# Tuning a minibinder against a Xanthomonadaceae fimbrial protein

The target is a fimbrial protein from Xanthomonadaceae.

Target sequence: MFLTASVLIAMSGPADALQWFSGRVTSIEATYMPARIPFRLSEGNTACPIGKALNWANPSVDNNKAIYAALMTSLTTGKRINFVIEDNDVTCTGRFIYLED

Starting binder: DLRLLRYILRSFENILRELQRLPDPDAPVRFTIKLPGGLTINLGTGPDPGVEPDPDDNDEGRVEKAKASARYNIDAVRDLIAAVEAQ

The predicted pose of the binder on its target:
């Protein structure tokens, strides 16, 4: 019985653990607008190495349109994107996206 | 860069025109807008290699789905051009 408390604590810990990396947008997949936006960055991390498609999908069409504008801005200007995922999320699904100056 | 954004807009307009000419509503086609430095924007009637397909993605009506996406992209790029012009 008391061993289960230790296991539960370990399993409940990292719900909010995040990873991020930054790069310039190198490709955008326009096929799925407005529902989602697969794209690629010039850099990656272990979960999402360079060349692997990154994903943005929000139920709000307006949110997706705003993120698309940011990705297009990176693509056309070379500004960097900071892409934030859940820790080791190999689906590479964005939790947050920031356009860096 | 308004010149690059206008090129992207014309490219999506051309893609829509080509999609409208397709006789097979399920034709498997893919278009690439090539930008300086090897950068790309891609639009197709099916998934990009290495992109996970939508859960409801299928072969039926794929050209009409691609036309809808092209129209949405045209509107999105027009909005971005307008925002840049307003600065």
């Amino acid at each position: 019985m008391f061993l289960t408390a230790s296991v539960l604590i370990a399993m409940s810990g990292p719900a909010d653990a995040l990873q991020w990396f930054s790069g310039r947008v190198t490709s955008i997949e326009a096929t799925y607008m407005p529902a989602r936006i697969p794209f690629r960055l010039s850099e990656g991390n272990t979960a999402c190495p360079i060349g692997k498609a990154l994903n943005w999908a929000n139920p709000s069409v307006d949110n997706n349109k705003a993120i698309y504008a940011a990705l297009m801005t990176s693509l056309t200007t070379g500004k960097r994107i900071n892409f934030v995922i859940e820790d080791n999320d190999v689906t590479c699904t964005g939790r947050f996206i920031y356009l860096e100056d | 860069d308004l010149r690059l954004l206008r090129y992207i807009l014309r490219s999506f307009e051309n893609i829509l025109r080509e999609l409208q000419r397709l006789p097979d509503p399920d034709a498997p086609v893919r278009f690439t807008i090539k930008l300086p430095g090897g950068l790309t924007i891609n639009l197709g009637t099916g998934p990009d290699p290495g992109v996970e397909p939508d859960p409801d993605d299928n072969d039926e009506g794929r050209v009409e789905k691609a036309k809808a996406s092209a129209r949405y992209n045209i509107d999105a790029v027009r909005d971005l051009i307008a925002a840049v012009e307003a600065q």

Every structure and outcome here comes from computational prediction, with nothing measured in an assay.

## Round 1: N73R

May I ask whether N73R loosens the binder's predicted hold on the target?

Result: Yes, the predicted hold is far weaker.

Binder N73, in helix 2, hydrogen-bonds to target Y68 and the backbone of target A30, and rests against target M33. With arginine, the binder cannot be placed reliably. A long, charged side chain probably cannot fit where the short amide does. The starting design remains the template, meaning the best design so far.

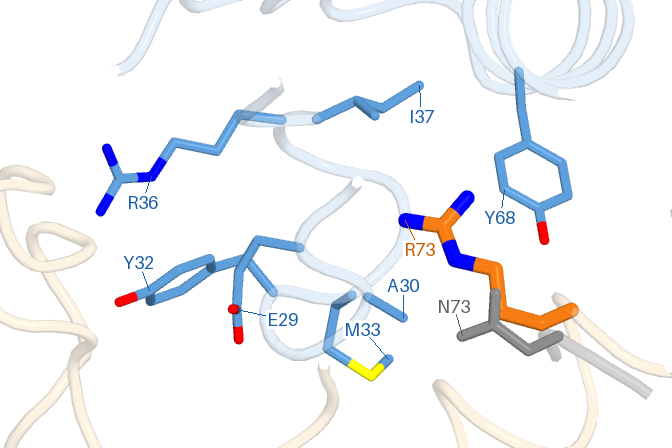
N73R near target A30, M33 and Y68, with the old side chain gray, the new one orange and target residues blue. These views use one predicted model apiece and draw its polar contacts as dashes; a bond that most other predictions lack is treated as absent in the text.

## Round 2: P23D+V51D

Would P23D+V51D be preferred over the template for engaging the target?

Result: No, neither is predicted to bind better.

Both replacements lie in binder loops, and position 23 makes no lasting contact either way. Binder D51 gives up valine's packing on target P38, and binder D48 loses its salt bridge to target R40. These contacts seem dispensable.

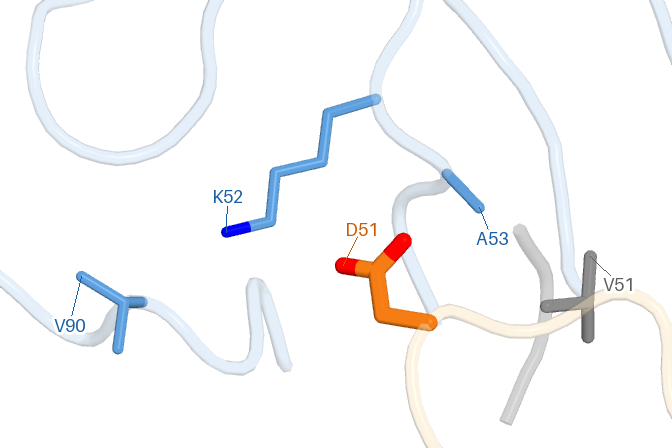
V51D near target K52, A53 and V90, with the old binder overlaid on the new pose.

## Round 3: A76W

Is predicted binding preserved in the A76W variant?

Result: No, it is computed to fall.

In helix 2, binder A76 sits against target Y68. Tryptophan reaches target A69 and M72 instead, while binder N73 loses its hydrogen bond to target A30. The large ring probably disturbs how the helix settles.

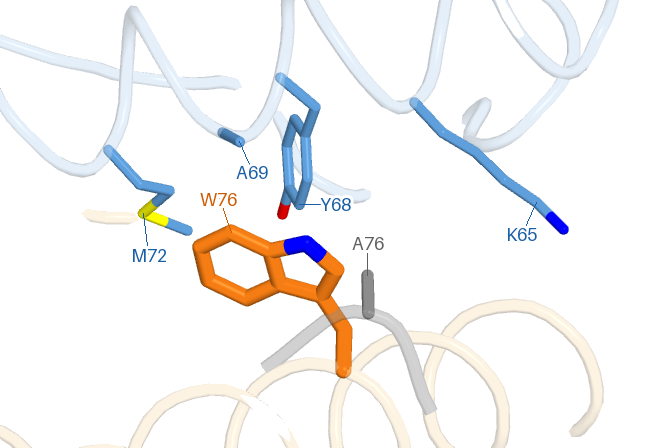
A76W with target K65, Y68, A69 and M72.

## Round 4: L4H+T40N

Would L4H+T40N be a stronger or a weaker candidate?

Result: Neither; it seems equivalent in the prediction.

In helix 1, binder H4 leans on target T76 as leucine does. In strand 2, binder N40 keeps the hydrogen bonds to target T26 and I28. These join backbone to backbone, which may explain why the side chain can vary.

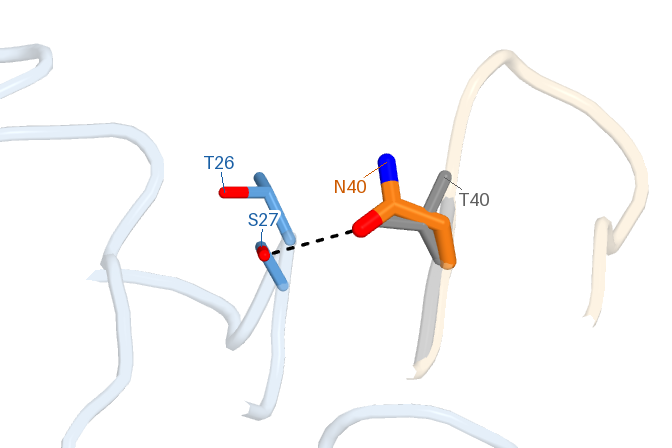
T40N beside target T26 and S27.

## Round 5: V51L+V77I

Where does V51L+V77I belong: stronger binder, weaker binder or no change?

Result: No predicted change.

Binder L51 retains the loop's contact with target P38. In helix 2, binder I77 presses on target M72, which valine only grazes. Both replacements stay hydrophobic, and the added bulk brings no evident benefit.

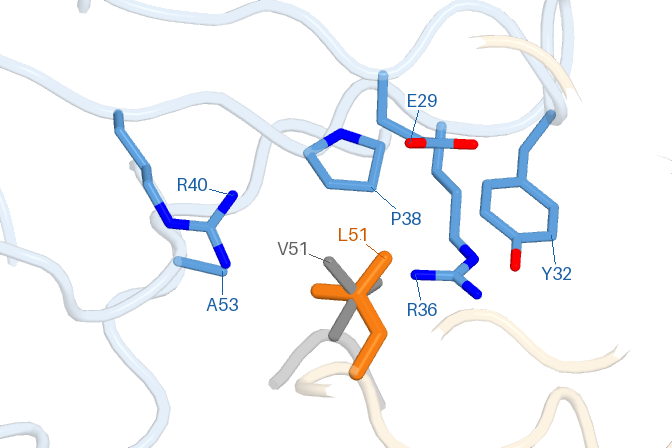
V51L near target E29, P38 and R40.

## Round 6: G44Q+D54W

Can I order G44Q+D54W without expecting to lose binding?

Result: Yes, binding is predicted to hold steady.

Binder Q44 keeps strand 2's backbone hydrogen bond to target T31. At binder loop position 54, a salt bridge to target R36 gives way to packing on target R36 and A57. That packing may offset the lost charge pairing, although salt bridges to target R40 and K65 also disappear.

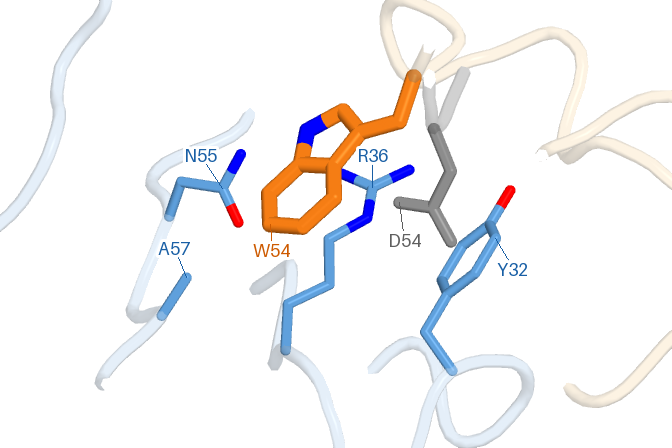
D54W with target Y32, R36, N55 and A57.

## Round 7: L43R+D54F

If you don't mind my asking, does L43R+D54F reduce the modelled hold?

Result: Yes, the modelled hold is greatly reduced.

Binder L43, in strand 2, rests on target A30, whereas arginine finds no stable partner. Binder F54 trades the salt bridge with target R36 for contact with target P38. The pose shifts, and binder T40 loses its backbone pairing with target T26 and I28. Since position 54 accepts an aromatic ring in round 6, the long, charged arginine is the likelier cause, though it is not tested alone.

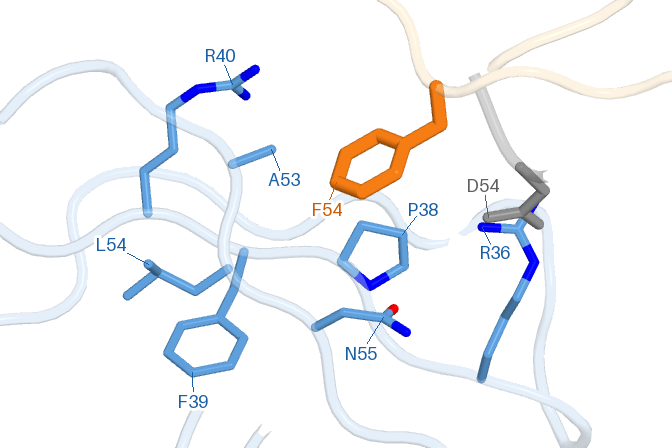
D54F near target R36, P38 and R40, with the old binder overlaid on the new pose.

## Round 8: D1S+L35V

Would D1S+L35V be chosen over the template?

Result: Yes, it is predicted to bind better.

At the binder's N-terminus, serine brushes target T76 and T77, where aspartate makes no consistent contact. In strand 1, binder V35 still meets target L75. Binder N73 and L80 gain packing on target Y68 and A69, respectively, suggesting a better seated helix 2. Neither replacement can be credited alone, and both enter the template.

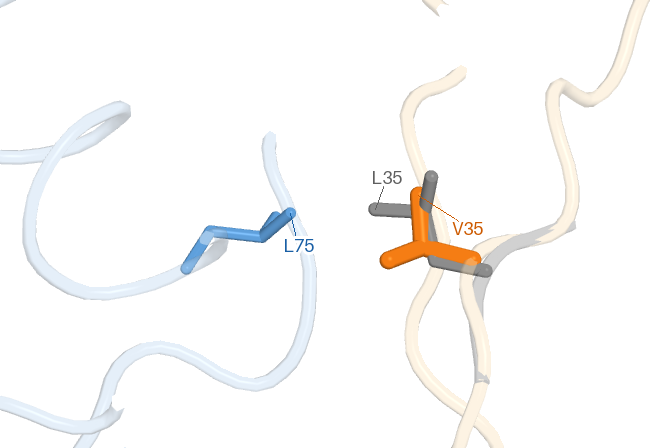
L35V beside target L75.

## Round 9: T40V

Does T40V preserve predicted binding?

Result: Yes, predicted binding is essentially preserved.

Binder V40 keeps the backbone bonds to target T26 and I28 and adds contact with target S27. Valine resembles threonine in shape and suits a strand, so the hydroxyl appears unnecessary.

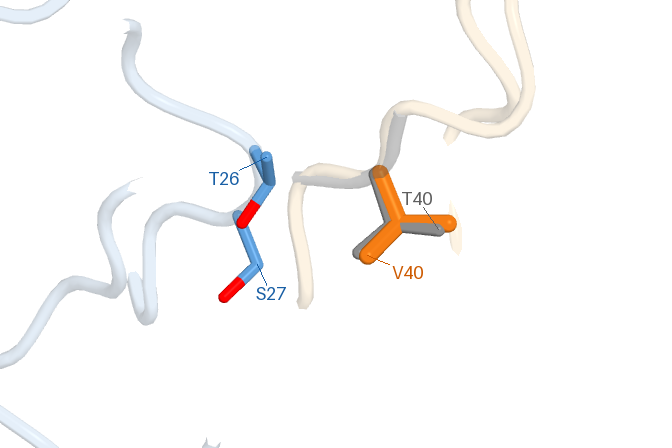
T40V beside target T26 and S27.

## Round 10: I41F+V77H

Is I41F+V77H a stronger or a weaker candidate?

Result: Much weaker, by prediction.

Binder I41, in strand 2, lies against target M72 and L75, and phenylalanine also reaches target I28. Binder H77 bears on target M72, which valine only skims. Meanwhile, binder N73 loses its bond to target A30 and its packing on target M33, and binder A76 leaves target Y68. The larger rings may crowd this hydrophobic patch, but their effects cannot be separated.

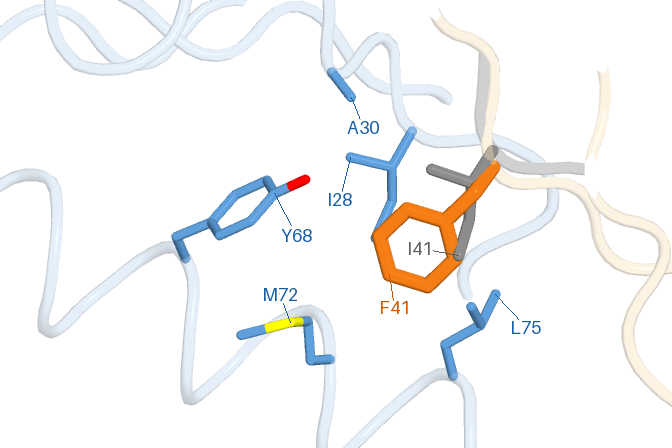
I41F among target I28, Y68, M72 and L75.

## Round 11: N42Q

Which bin fits N42Q: stronger, weaker or unchanged?

Result: Unchanged, as computed.

Either amide at binder position 42 lets strand 2 pair with target I28 and A30. Those bonds use the backbone, so the extra side-chain length probably matters little.

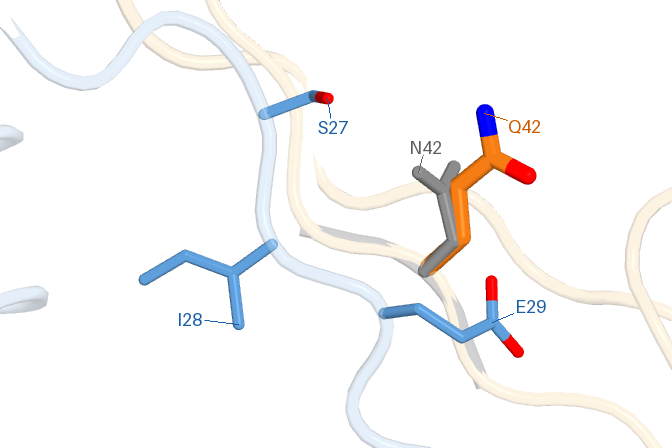
N42Q beside target S27, I28 and E29.

## Round 12: T40V+A76D

Could I order T40V+A76D and expect to keep binding?

Result: Yes, binding is expected to stay level.

Binder V40 behaves as in round 9. Binder D76 stays against target Y68 and also touches target K65. Unlike tryptophan, aspartate seems small enough to fit, and the nearby lysine may accommodate its charge.

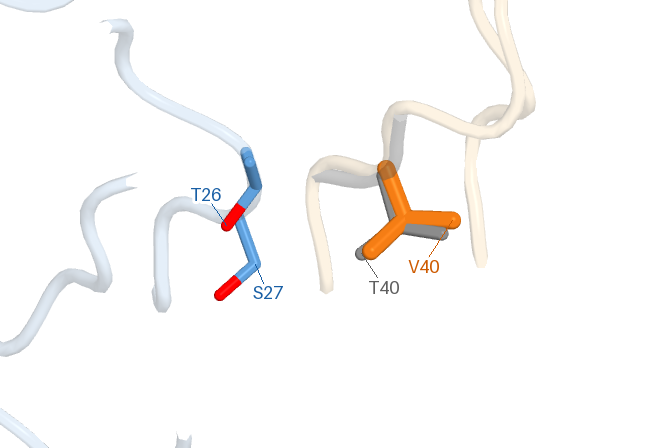
T40V with target T26 and S27.

## Round 13: I8R+G44Y

May I ask if I8R+G44Y weakens the predicted grip?

Result: Yes, the predicted grip weakens sharply.

In the template, binder I8 in helix 1 contacts target M72, and the backbone of binder G44 bonds to target T31. The variant yields no trustworthy arrangement to compare. Position 44 accepts glutamine in round 6, so a charge beside the target's methionine is a plausible cause, though tyrosine's bulk could contribute.

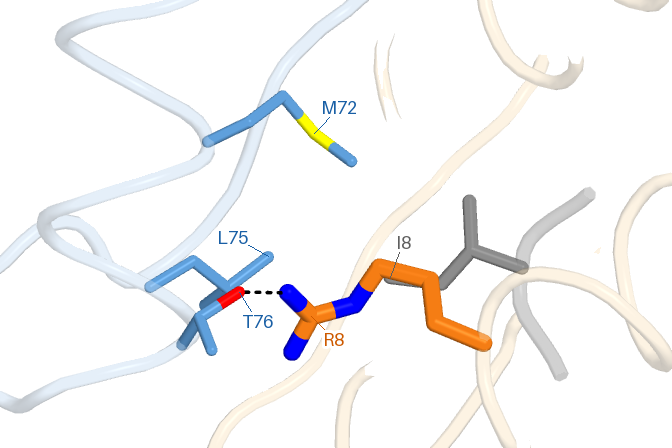
I8R near target M72, L75 and T76.

## Round 14: L43S

Would L43S be preferred over the template?

Result: Yes, its computed binding is better.

Leucine at binder position 43 rests on target A30, while serine only brushes target A30 and T31. Binder D48 gains contact with target T31 and a backbone hydrogen bond to target Y32. A small residue may let the strand and following loop settle closer, which would also fit the outcome with arginine in round 7. L43S joins the template.

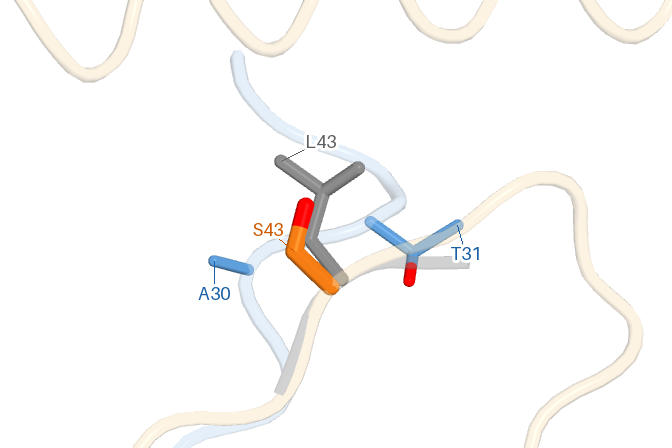
L43S beside target A30 and T31.

## Round 15: V35L+Y72A

Is modelled binding preserved with V35L+Y72A?

Result: Preserved and improved, according to the prediction.

Binder position 35 returns to leucine, still against target L75. In helix 2, binder A72 keeps tyrosine's contacts with target M33 and P34 but no longer reaches target V61. Binder R30 gains a hydrogen bond to target T31, and binder S43 settles on target A30, while contacts around target E29 rearrange. Removing the ring may allow a closer fit, but neither replacement is isolated. Both enter the template.

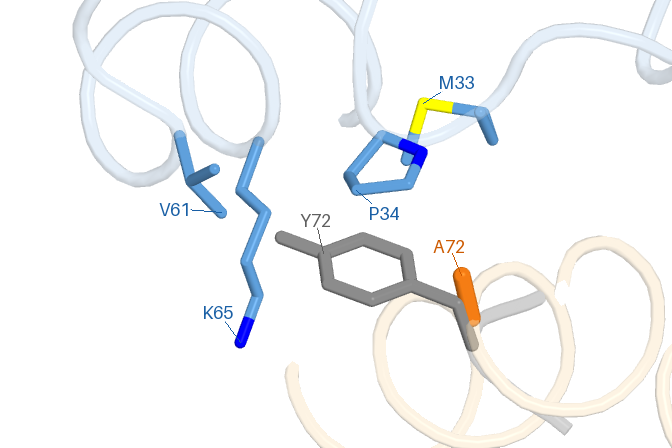
Y72A with target M33, P34, V61 and K65.

## Round 16: V51I

Does V51I make a stronger or a weaker candidate?

Result: Neither; it is modelled as equivalent.

Binder I51 keeps its contact with target P38 and also reaches target E29, R40 and A53. Broader packing at this loop position brings no apparent gain, and the contacts do not show why.

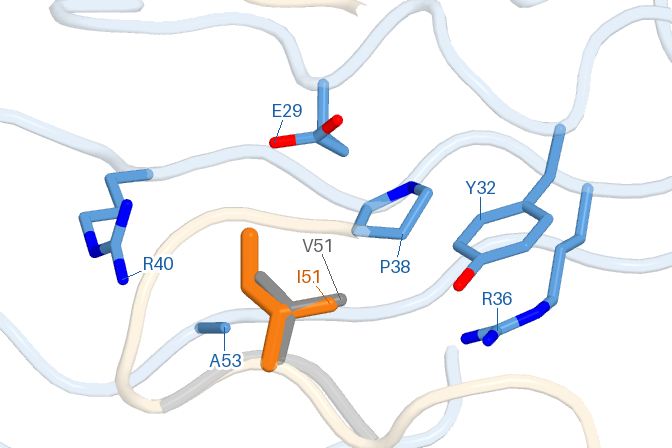
V51I among target E29, P38, R40 and A53.

## Round 17: N42Q

On the present template, would you sort N42Q as stronger, weaker or unchanged?

Result: No change is predicted.

As in round 11, binder Q42 keeps the backbone pairing with target I28 and A30. The tolerance persists with serine as its neighbor.

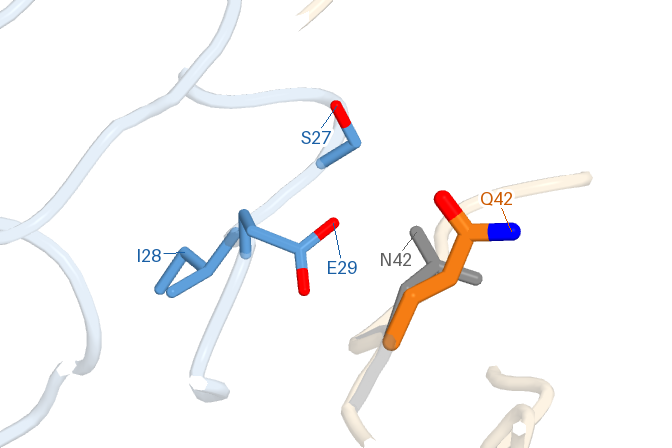
N42Q with target S27, I28 and E29.

## Round 18: L39Q+L80V

Can I order L39Q+L80V without a predicted loss of binding?

Result: Yes, computed binding holds steady.

In strand 2, binder Q39 still lies against target T26 and L75, adding a hydrogen bond to the latter's backbone. In helix 2, the shorter binder V80 keeps target A69 but loses target M72. The effects may cancel, or both may be small.

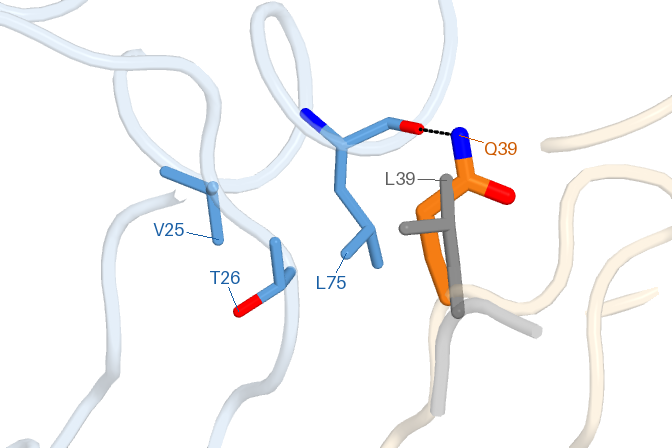
L39Q near target V25, T26 and L75.

## Round 19: L39A

Might I ask whether L39A reduces the predicted hold?

Result: No, the predicted hold is about the same.

Even alanine at binder position 39 maintains contact with target T26 and L75, suggesting that leucine's full length is not needed.

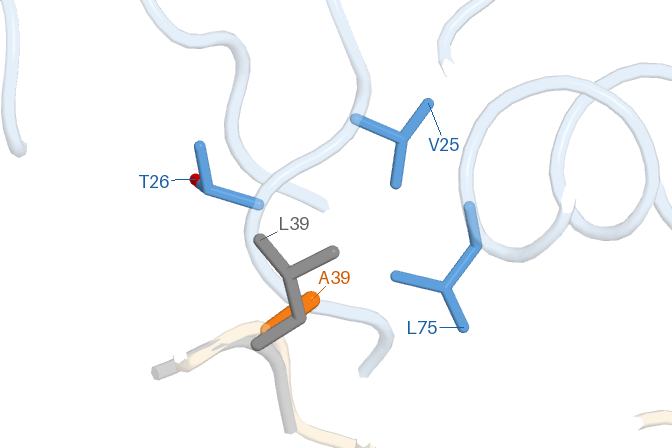
L39A near target V25, T26 and L75.

## What this target wants

The best design is the template from round 15. It differs from the start by D1S+L43S+Y72A and is predicted to bind far better, with a confidently modelled interface.

Final binder: SLRLLRYILRSFENILRELQRLPDPDAPVRFTIKLPGGLTINSGTGPDPGVEPDPDDNDEGRVEKAKASARANIDAVRDLIAAVEAQ

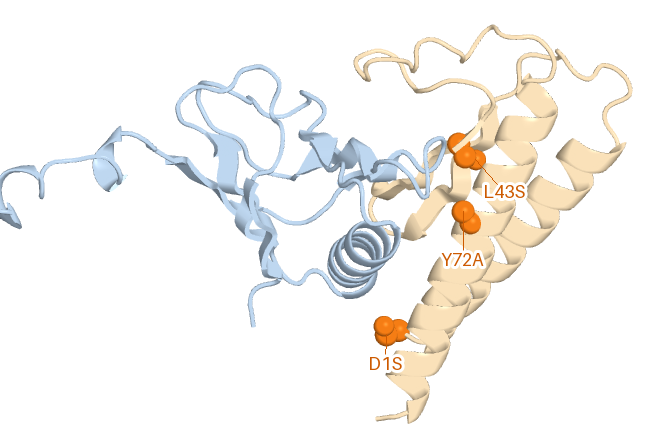
The final complex, with the target pale blue, the binder pale orange and side chains that differ from the start as orange spheres.

The predictions favor a binder whose strand 2 pairs, through the backbone of positions 40 and 42, with target T26, I28 and A30. Alongside it, helix 2 favors the short amide of binder N73, bonded to target A30 and Y68. Hydrophobic binder residues I8, L35, I41 and L80 cover the target's helical patch around M72 and L75.

The predictions also favor small side chains at several binder positions: serine at 43, alanine or aspartate at 76, and possibly alanine at 72. That last replacement, like serine at position 1, is tested only in a pair. Binder positions 4, 39, 40, 42 and 51 tolerate the replacements tried, and extra contacts there earn no clear gain.

The replacements to avoid in the binder are arginine at 73 and tryptophan at 76. On the less certain evidence of pairs, the predictions also disfavor arginine at 8 or 43, and rings at 41 and 77 together.